# Minibinder designs against a mycobacterial ESX-1 secretion-associated protein

A lone tryptophan, just past a proline-rich loop, marked one end of a long and mostly helical binding site on the target, an ESX-1 secretion-associated protein from Mycobacteriaceae. All structures and shifts in binding described here were computed, and none was checked by experiment.

Target sequence: MSADAFLNAMDDLFGAARQHGVSHSDTVRGMTPPPAPANWQSRAAEHLQERTQSLSRTNAAFAAEDDRVRSRVDAVSAAVNQGKTQMTSIKTDYRINRARLASVPNDPEVAARIAQLDRVRMQDGANTVQHTQSNLSAAMR

Starting binder: MSFEFLLDLLELIRRRAAFRREIRLTREGYIALAEEGDEDPPEAKEYAQQLKKMEDAMRDSDHGQYGSIEQIKKQVKKLREAP

A model of the two together, with the target as the first chain:
């Protein structure tokens, strides 16, 4: 497998676009129902004020858990995006340097430098995947 | 996915269902009060409308979060299965 094909295969593991978690907690918090009007003075109105307080507590509990899930999605996305950025840098550097060396045909020293470049950049790609796998394990704890 | 992430997602589902149930019960309580007459709430209908908006907002918010989770699951699977 050529170094170019190998680096493309590694890059494909990261996908195409950056992903972010979507938080619903800010939207939900802004929709807290108003307290019952103070001029409600029946026993039924007092009961509904107690219902509203229960609703507010349940809202807060949901929003907190939504924040936790979003935080995990964001941490996983950041780990993947870091690896994708590194792969882009490796591929760009490889292509520029490979093109420069390939402009000198049939020179055994240049051919050796191309082989070295191929090996080093393939290792950089593999290392980026391994580093990202480690970061994903940490982010998903 | 990780066990802890799965537990967080399960807890989110449970708390979402509890919150939706509380919204519905509270809204129905205010509607019943407004329909029974002599209670003093001058804007029970508007309060019920606000609770309806909260219920709709929760329904609408599901699509973004779960879509992001599905995409992350695909990316993680590909990276974990790399040779």
């Amino acid at each position: 497998m050529s170094a170019d094909a190998f680096l493309n295969a590694m890059d494909d593991l990261f996908g195409a676009a950056r992903q972010h978690g979507v938080s619903h907690s800010d939207t939900v918090r802004g929709m807290t129902p108003p307290p019952a009007p103070a001029n409600w003075q029946s026993r039924a109105a007092e009961h509904l004020q107690e219902r509203t307080q229960s609703l507010s507590r349940t809202n807060a509990a949901f929003a907190a858990e939504d924040d936790r899930v979003r935080s995990r999605v964001d941490a996983v996305s950041a780990a993947v995006n870091q690896g994708k950025t590194q792969m882009t840098s490796i591929k760009t550097d490889y292509r520029i340097n490979r093109a420069r060396l390939a402009s000198v045909p049939n020179d055994p020293e240049v051919a050796a430098r191309i082989a070295q470049l191929d090996r080093v950049r393939m290792q950089d790609g593999a290392n980026t995947v391994q580093h990202t796998q480690s970061n994903l394990s940490a982010a998903m704890r | 996915m990780s066990f802890e992430f799965l537990l967080d997602l399960l807890e989110l589902i449970r708390r979402r269902a509890a919150f939706r149930r509380e919204i519905r019960l509270t809204r129905e309580g205010y509607i019943a009060l407004a329909e029974e007459g002599d209670e003093d709430p001058p804007e029970a209908k508007e309060y019920a409308q606000q609770l309806k908006k909260m219920e709709d907002a929760m329904r609408d918010s599901d699509h973004g979060q779960y879509g992001s989770i599905e995409q992350i699951k695909k990316q993680v699977k590909k990276l974990r299965e790399a040779p």

The 83-residue binder had two helices. Helix 1 ran from the target's R72 past F62 and L55 toward that tryptophan, W40. Helix 2 returned along the target's P34 and M31 and ended near its L13, F14 and L136. Each design was made from the current lead, initially the starting binder, and compared with it. Mutations always refer to the binder.

## F19L+Y30W

F19L+Y30W left predicted binding essentially unchanged and was not kept. In helix 1, leucine 19 still met the target's T58, N59 and F62 but, being smaller, no longer reached V28 or L55. Tryptophan 30 stayed against target L48 and traded W40 for P34. Both positions remained hydrophobic, which may explain the tolerance.

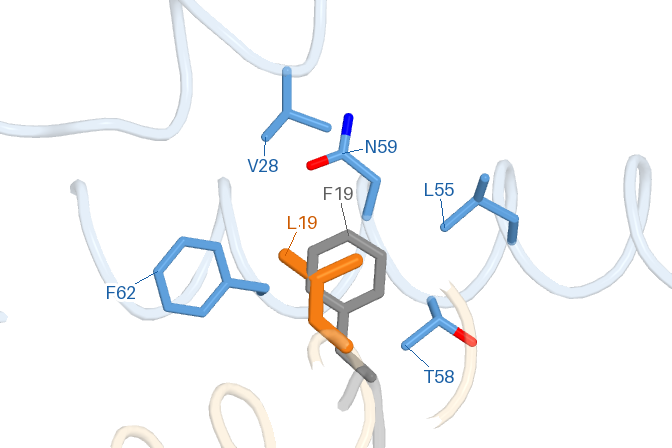
F19L beside target V28, L55, T58, N59 and F62, with the old side chain in gray, the new one in orange and target residues in blue. Dashes in these pictures mark polar contacts in a single prediction; a bond that most other predictions lack is treated as absent in the text.

## D62N+I69L+K78E+L79I

By the model, D62N+I69L+K78E+L79I was about as likely to bind as the current lead, which stayed. Helix 2 positions 62 and 69 had little contact either way. Glutamate 78 lost the lysine's hydrogen bond to the target's D12 backbone, and isoleucine 79 lost steady contact with target L13, F14, V80, Q133 and L136. The contacts did not explain why this cost so little.

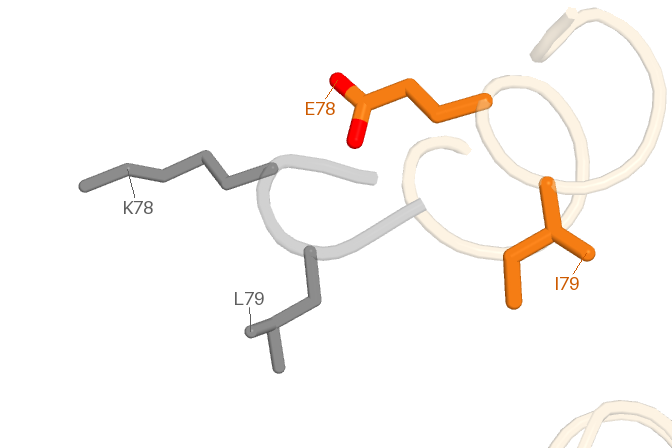
L79I and K78E, with the old binder laid onto the new pose and no target residue close enough to draw.

## F19L+Y30E+L33V+I72R

F19L+Y30E+L33V+I72R was predicted to diminish binding sharply and was dropped. The model could not place this binder reliably, so its contacts were unknown. Y30 had rested against the target's W40 and L48, L33 against A44 and L48, and I72 against Q19, V76 and S77. Putting charges on these largely nonpolar surfaces was a plausible cause, more so than the previously tolerated F19L.

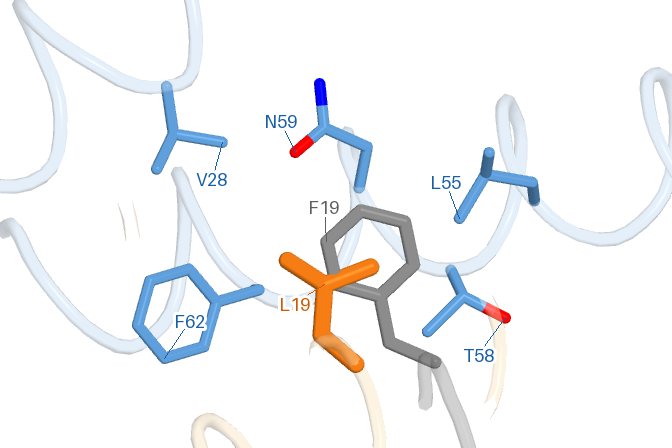
F19L shown with target V28, L55, T58, N59 and F62.

## Q75V+K78R

Q75V+K78R was predicted to boost binding and became the current lead. Near the end of helix 2, valine 75 kept the glutamine's contact with target V80 and added F14, a sensible match for two hydrophobic side chains. Arginine 78 lay against target L13, as the lysine had, and hydrogen-bonded to its backbone instead of that of D12. Either mutation could have supplied the gain.

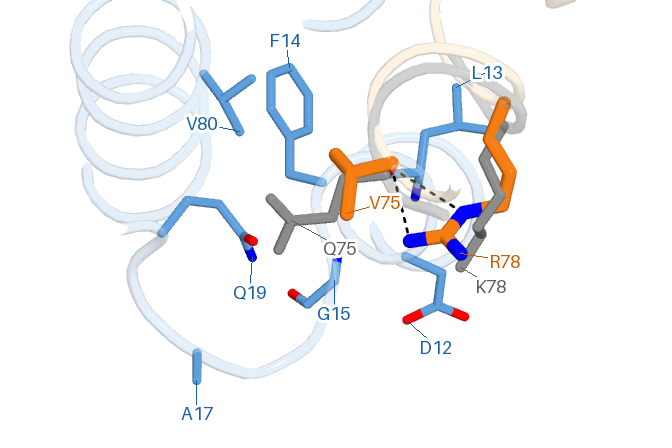
Q75V and K78R among target D12, L13, F14, Q19 and V80.

## R16S+F19Y+D40H+I72L

With R16S+F19Y+D40H+I72L, the binder was more likely to bind, by the model, and all four mutations were carried forward. Serine 16 gave up a hydrogen bond to target H24 but stayed against F62. Tyrosine 19 kept an aromatic ring over the target's L55, T58, N59 and F62, losing V28. Histidine 40, in the connecting loop, made no lasting contact, while leucine 72 added target V76 to Q19. Binder D8 also gained a salt bridge to target R68. The individual contributions could not be separated.

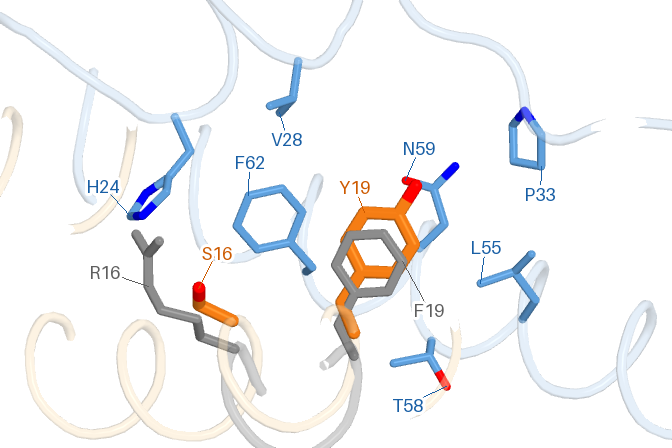
F19Y and R16S near target H24, V28, L55, T58, N59 and F62.

## L25F+V76I

Predicted binding fell steeply with L25F+V76I, and the pair was discarded. Phenylalanine 25 lay along target R51, as the leucine had. Isoleucine 76 kept target M140 but exchanged L136 for the target's own V76. In helix 1, E11 and L12 lost target E65, and R15 lost A61, so the extra bulk may have unsettled the fit farther away.

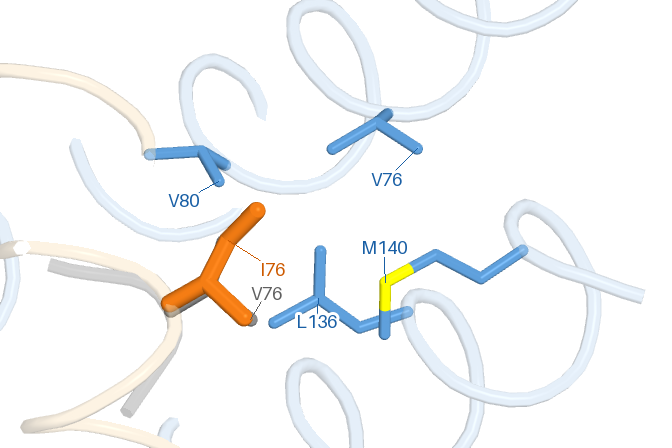
V76I with target V76, V80, L136 and M140.

## E11S+L25I+L51F+R80K

E11S+L25I+L51F+R80K made the binder much less likely to bind, by the model, and was rejected. Serine 11 only grazed target E65, and isoleucine 25 stayed on R51. In helix 2, phenylalanine 51 reached beyond target P34 to T52 and L55, while lysine 80 swapped contact with M140 for a hydrogen bond to S137. Binder Y19 lost target F62, suggesting that the new contacts came at the expense of helix 1.

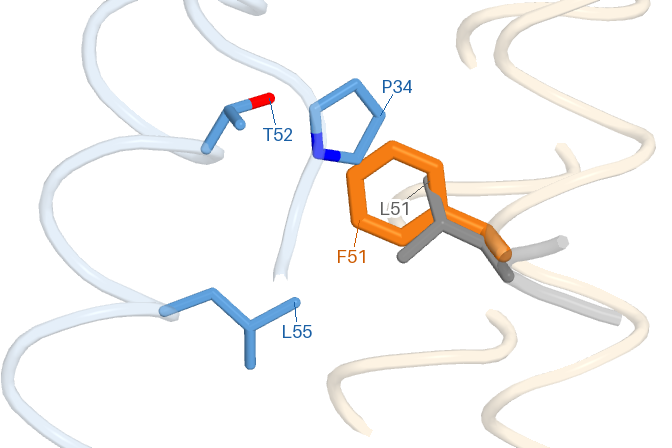
L51F beside target P34, T52 and L55.

## M58Y

M58Y alone was predicted to diminish binding greatly, so methionine stayed. In mid-helix 2, it had fitted against the target's V28 and F62. Tyrosine kept both, added H24 and hydrogen-bonded to N59, but binder F5 lost target R72, and E11 and L12 lost E65. The rigid ring probably needed more room than the flexible methionine and displaced helix 1.

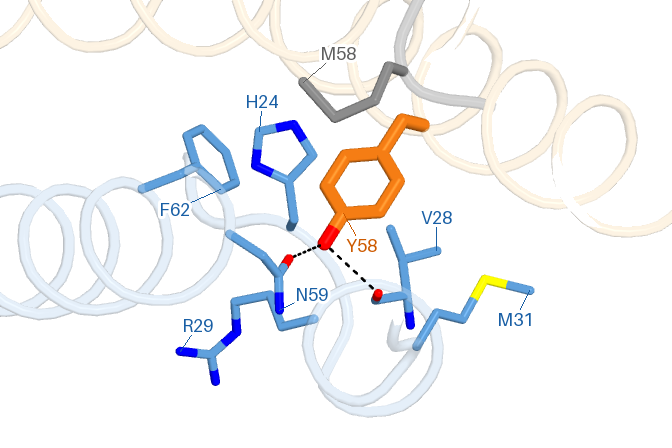
M58Y among target H24, V28, M31, N59 and F62.

## L12M+E22S+E36R+R78N

The model rated L12M+E22S+E36R+R78N far less likely to bind, and it was set aside. L12 had touched the target's F62, E65, D66 and V69, whereas methionine kept only V69. Serine 22 lost the glutamate's salt bridge to target R51 and hydrogen bond to S54. Arginine 36 lost the loop's hydrogen bonds to target S42 and A44, and asparagine 78 those to the D12 and L13 backbone. The losses spanned the interface, with no single culprit identifiable.

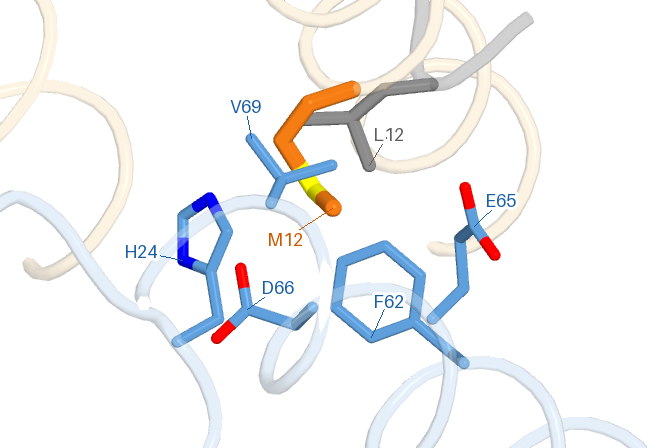
L12M with target H24, F62, E65, D66 and V69.

## E11Q+G29P+A32V+L72Y

E11Q+G29P+A32V+L72Y was predicted to diminish binding and was not adopted. Glutamine 11 let go of target E65. Proline 29 and valine 32 both met target L48, the valine also touching A44 and H47. Tyrosine 72 left target Q19 and V76 for R18 and a hydrogen bond to S77. The binder shifted, and its E22 lost the salt bridge to target R51. A proline straining helix 1 or the bulky tyrosine could have moved it.

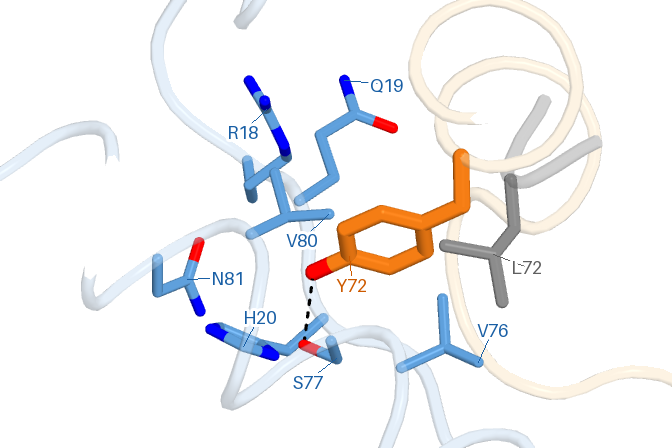
L72Y near target R18, Q19, V76 and S77.

## R15L

R15L was predicted to boost binding and gave the next current lead. Leucine met the same target residues as the arginine: A61, F62 and E65. In the preceding lead the arginine had formed no salt bridge with target E65, so this helix 1 position seemed to serve mainly as nonpolar cover. Leucine could provide that without the cost of partly burying a charge.

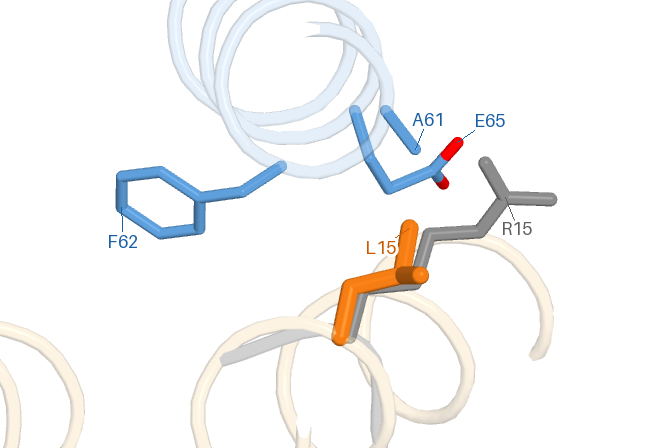
R15L against target A61, F62 and E65.

## M54L+S61N+R78M+L79M

M54L+S61N+R78M+L79M lowered the modelled likelihood of binding and was passed over. Leucine 54 preserved contact with target M31 and P33, and asparagine 61 added H24, V28 and a hydrogen bond to the S25 backbone. Methionine 78, whose side chain cannot donate hydrogen bonds, left the target's D12 and L13 for A16. Methionine 79 traded target V80 for T132. The lost bonds at 78 were an uncertain explanation, since the earlier K78E design had shed one without evident cost.

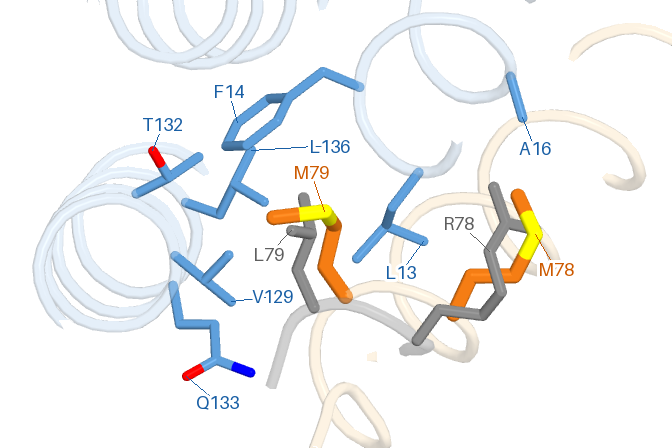
L79M and R78M with target L13, F14, A16, T132, Q133 and L136.

## L12Y+L15M+Y47R+L79M

By the model, L12Y+L15M+Y47R+L79M was less likely to bind, so the current lead stood. Tyrosine 12 gained target V22 and a hydrogen bond to D66, but both it and methionine 15 lost F62. Arginine 47 stayed by target P34, reached W40 and bonded to the P35 backbone. Methionine 79 again gave up target V80. The new polar contacts may not have repaid the uncovering of hydrophobic surface.

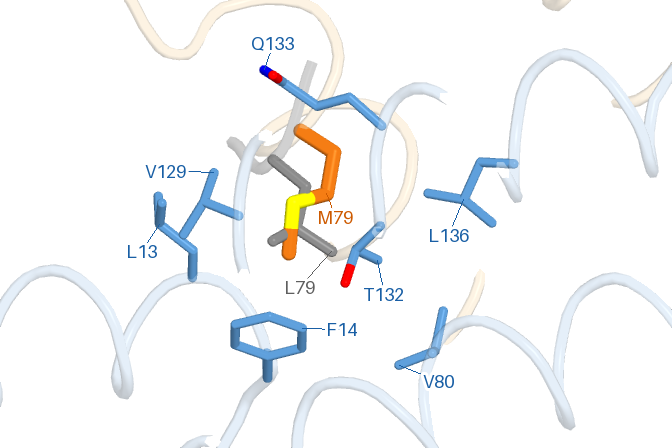
L79M among target L13, F14, V80, T132, Q133 and L136.

## L12N

On its own, L12N was predicted to diminish binding, and leucine was retained. Asparagine hydrogen-bonded to target D66 and still touched V69, but lost F62 and E65. All three replacements at position 12 had lost target F62, which suggested that leucine's nonpolar fit there was worth more than a hydrogen bond.

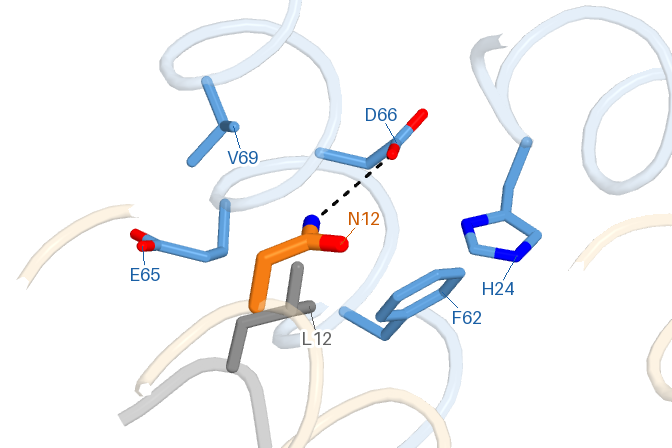
L12N beside target H24, F62, E65, D66 and V69.

## R80H

R80H left the binder less likely to bind, by the model, and was not taken forward. At the end of helix 2, the arginine had lain against target M140, whereas histidine merely brushed Q133. The shorter side chain probably could not replace the arginine's long aliphatic stem.

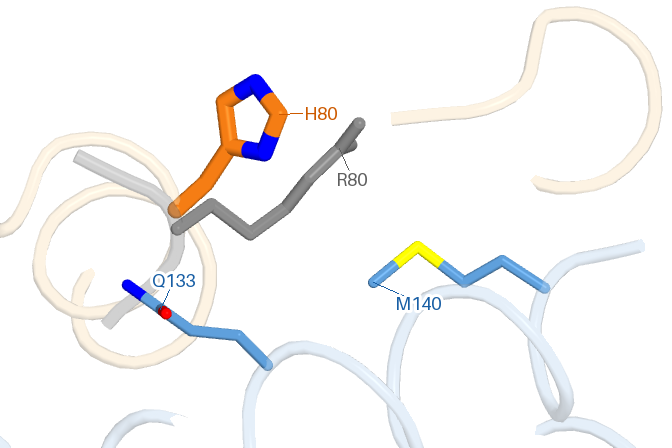
R80H with target Q133 and M140.

## T26V+L79I

T26V+L79I made no appreciable difference to predicted binding, and the current lead was kept. Valine 26, similar in shape to threonine, stayed against target L55 and added R51. This time isoleucine 79 held all the leucine's target partners and added T132. Both conservative swaps appeared to fit without offering an advantage.

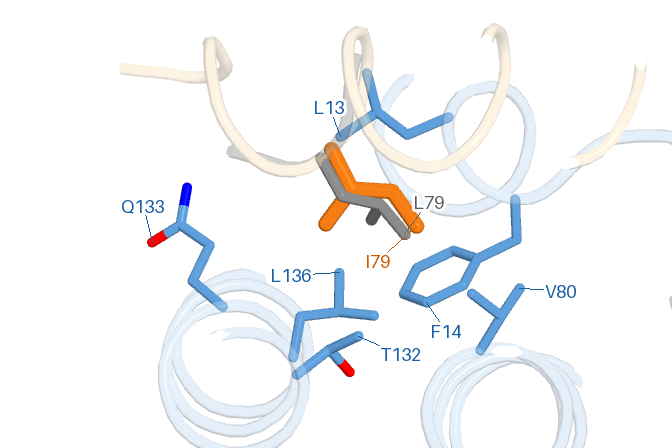
L79I among target L13, F14, V80, T132, Q133 and L136.

## S2A+S61I

Modelled binding was diminished by S2A+S61I, which was discarded. Alanine 2, at the N-terminus, settled against target M140, and isoleucine 61 touched H24 instead of S25. Binder L12 lost target V69, and Y19 lost F62. A larger residue at 61 may have disturbed the fit, in line with the S61N design, though neither mutation was tested alone.

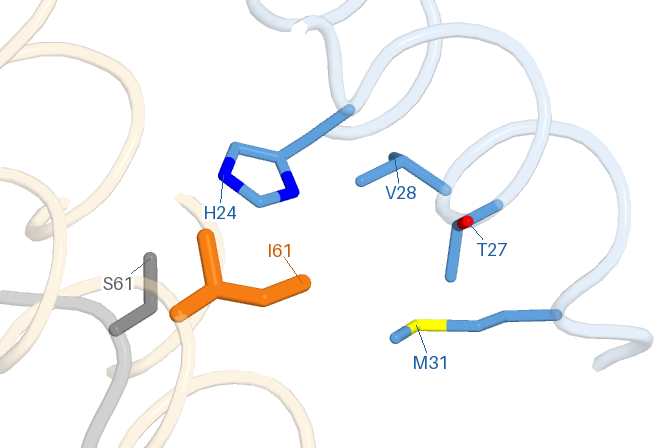
S61I near target H24, T27, V28 and M31, with the old binder laid onto the new pose.

## L9A+L15P+I23E+L72H

L9A+L15P+I23E+L72H was far less likely to bind, by the model, and was dropped. Alanine 9 lost a marginal contact with target V69, proline 15 kept only F62, and glutamate 23 left L55. Histidine 72 exchanged target Q19 for V73 and a hydrogen bond to S77. The binder changed position, plausibly because proline disrupted helix 1 or a charge now faced hydrophobic surface.

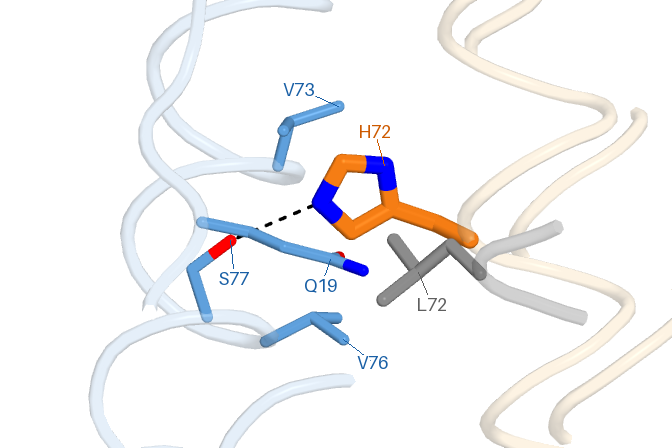
L72H with target Q19, V73, V76 and S77.

## V75F

V75F was predicted to diminish binding severely, so valine remained. Phenylalanine kept the target's F14 and V80 and added Q19. Farther up helix 2, however, A57 lost target V28 and M31, and G64 lost its backbone hydrogen bond to H24. The ring was probably too large for the space and levered the helix away.

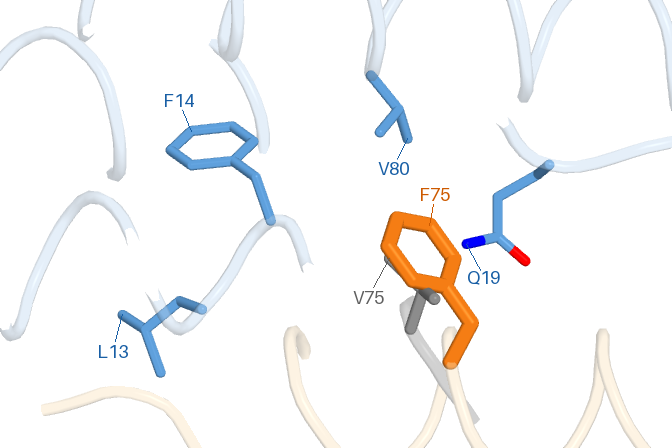
V75F beside target L13, F14, Q19 and V80.

## The overall best design

The best design carried R15L+R16S+F19Y+D40H+I72L+Q75V+K78R. It had a confidently modelled interface and was predicted to be far more likely to bind than the starting binder.

Final binder: MSFEFLLDLLELIRLSAAYRREIRLTREGYIALAEEGDEHPPEAKEYAQQLKKMEDAMRDSDHGQYGSIEQLKKVVKRLREAP

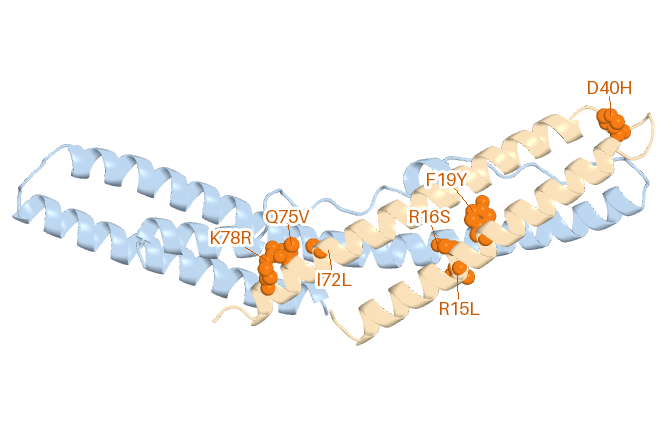
The final complex, with the target in pale blue, the binder in pale orange and the mutated side chains as orange spheres.

## What the predictions favored

The predictions favored nonpolar cover around the target's F62: leucines at binder positions 12 and 15, flexible methionine at 58, and a hydrophobic residue at 19, tyrosine in the best design. A second cluster set binder L72, V75, V76 and L79 against the target's L13, F14, V76, V80 and L136. Modestly sized aliphatic side chains suited it, with isoleucine tolerated at 79. Binder Y30 and L33 covered target L48 toward the far end.

Among polar residues, arginine was preferred to histidine at binder position 80, beside target M140. The best design also paired binder D8 with target R68 and R72, E22 with R51, and R78 with the D12 and L13 backbone, although none of these was tested alone.

The clearest things to avoid were aromatic rings at binder positions 58 and 75 and polar asparagine at 12. Prolines in helix 1 and new charges facing hydrophobic patches also fared poorly, though only in combinations. Extra local contacts often came with lower predicted binding when contacts elsewhere along the helices were lost.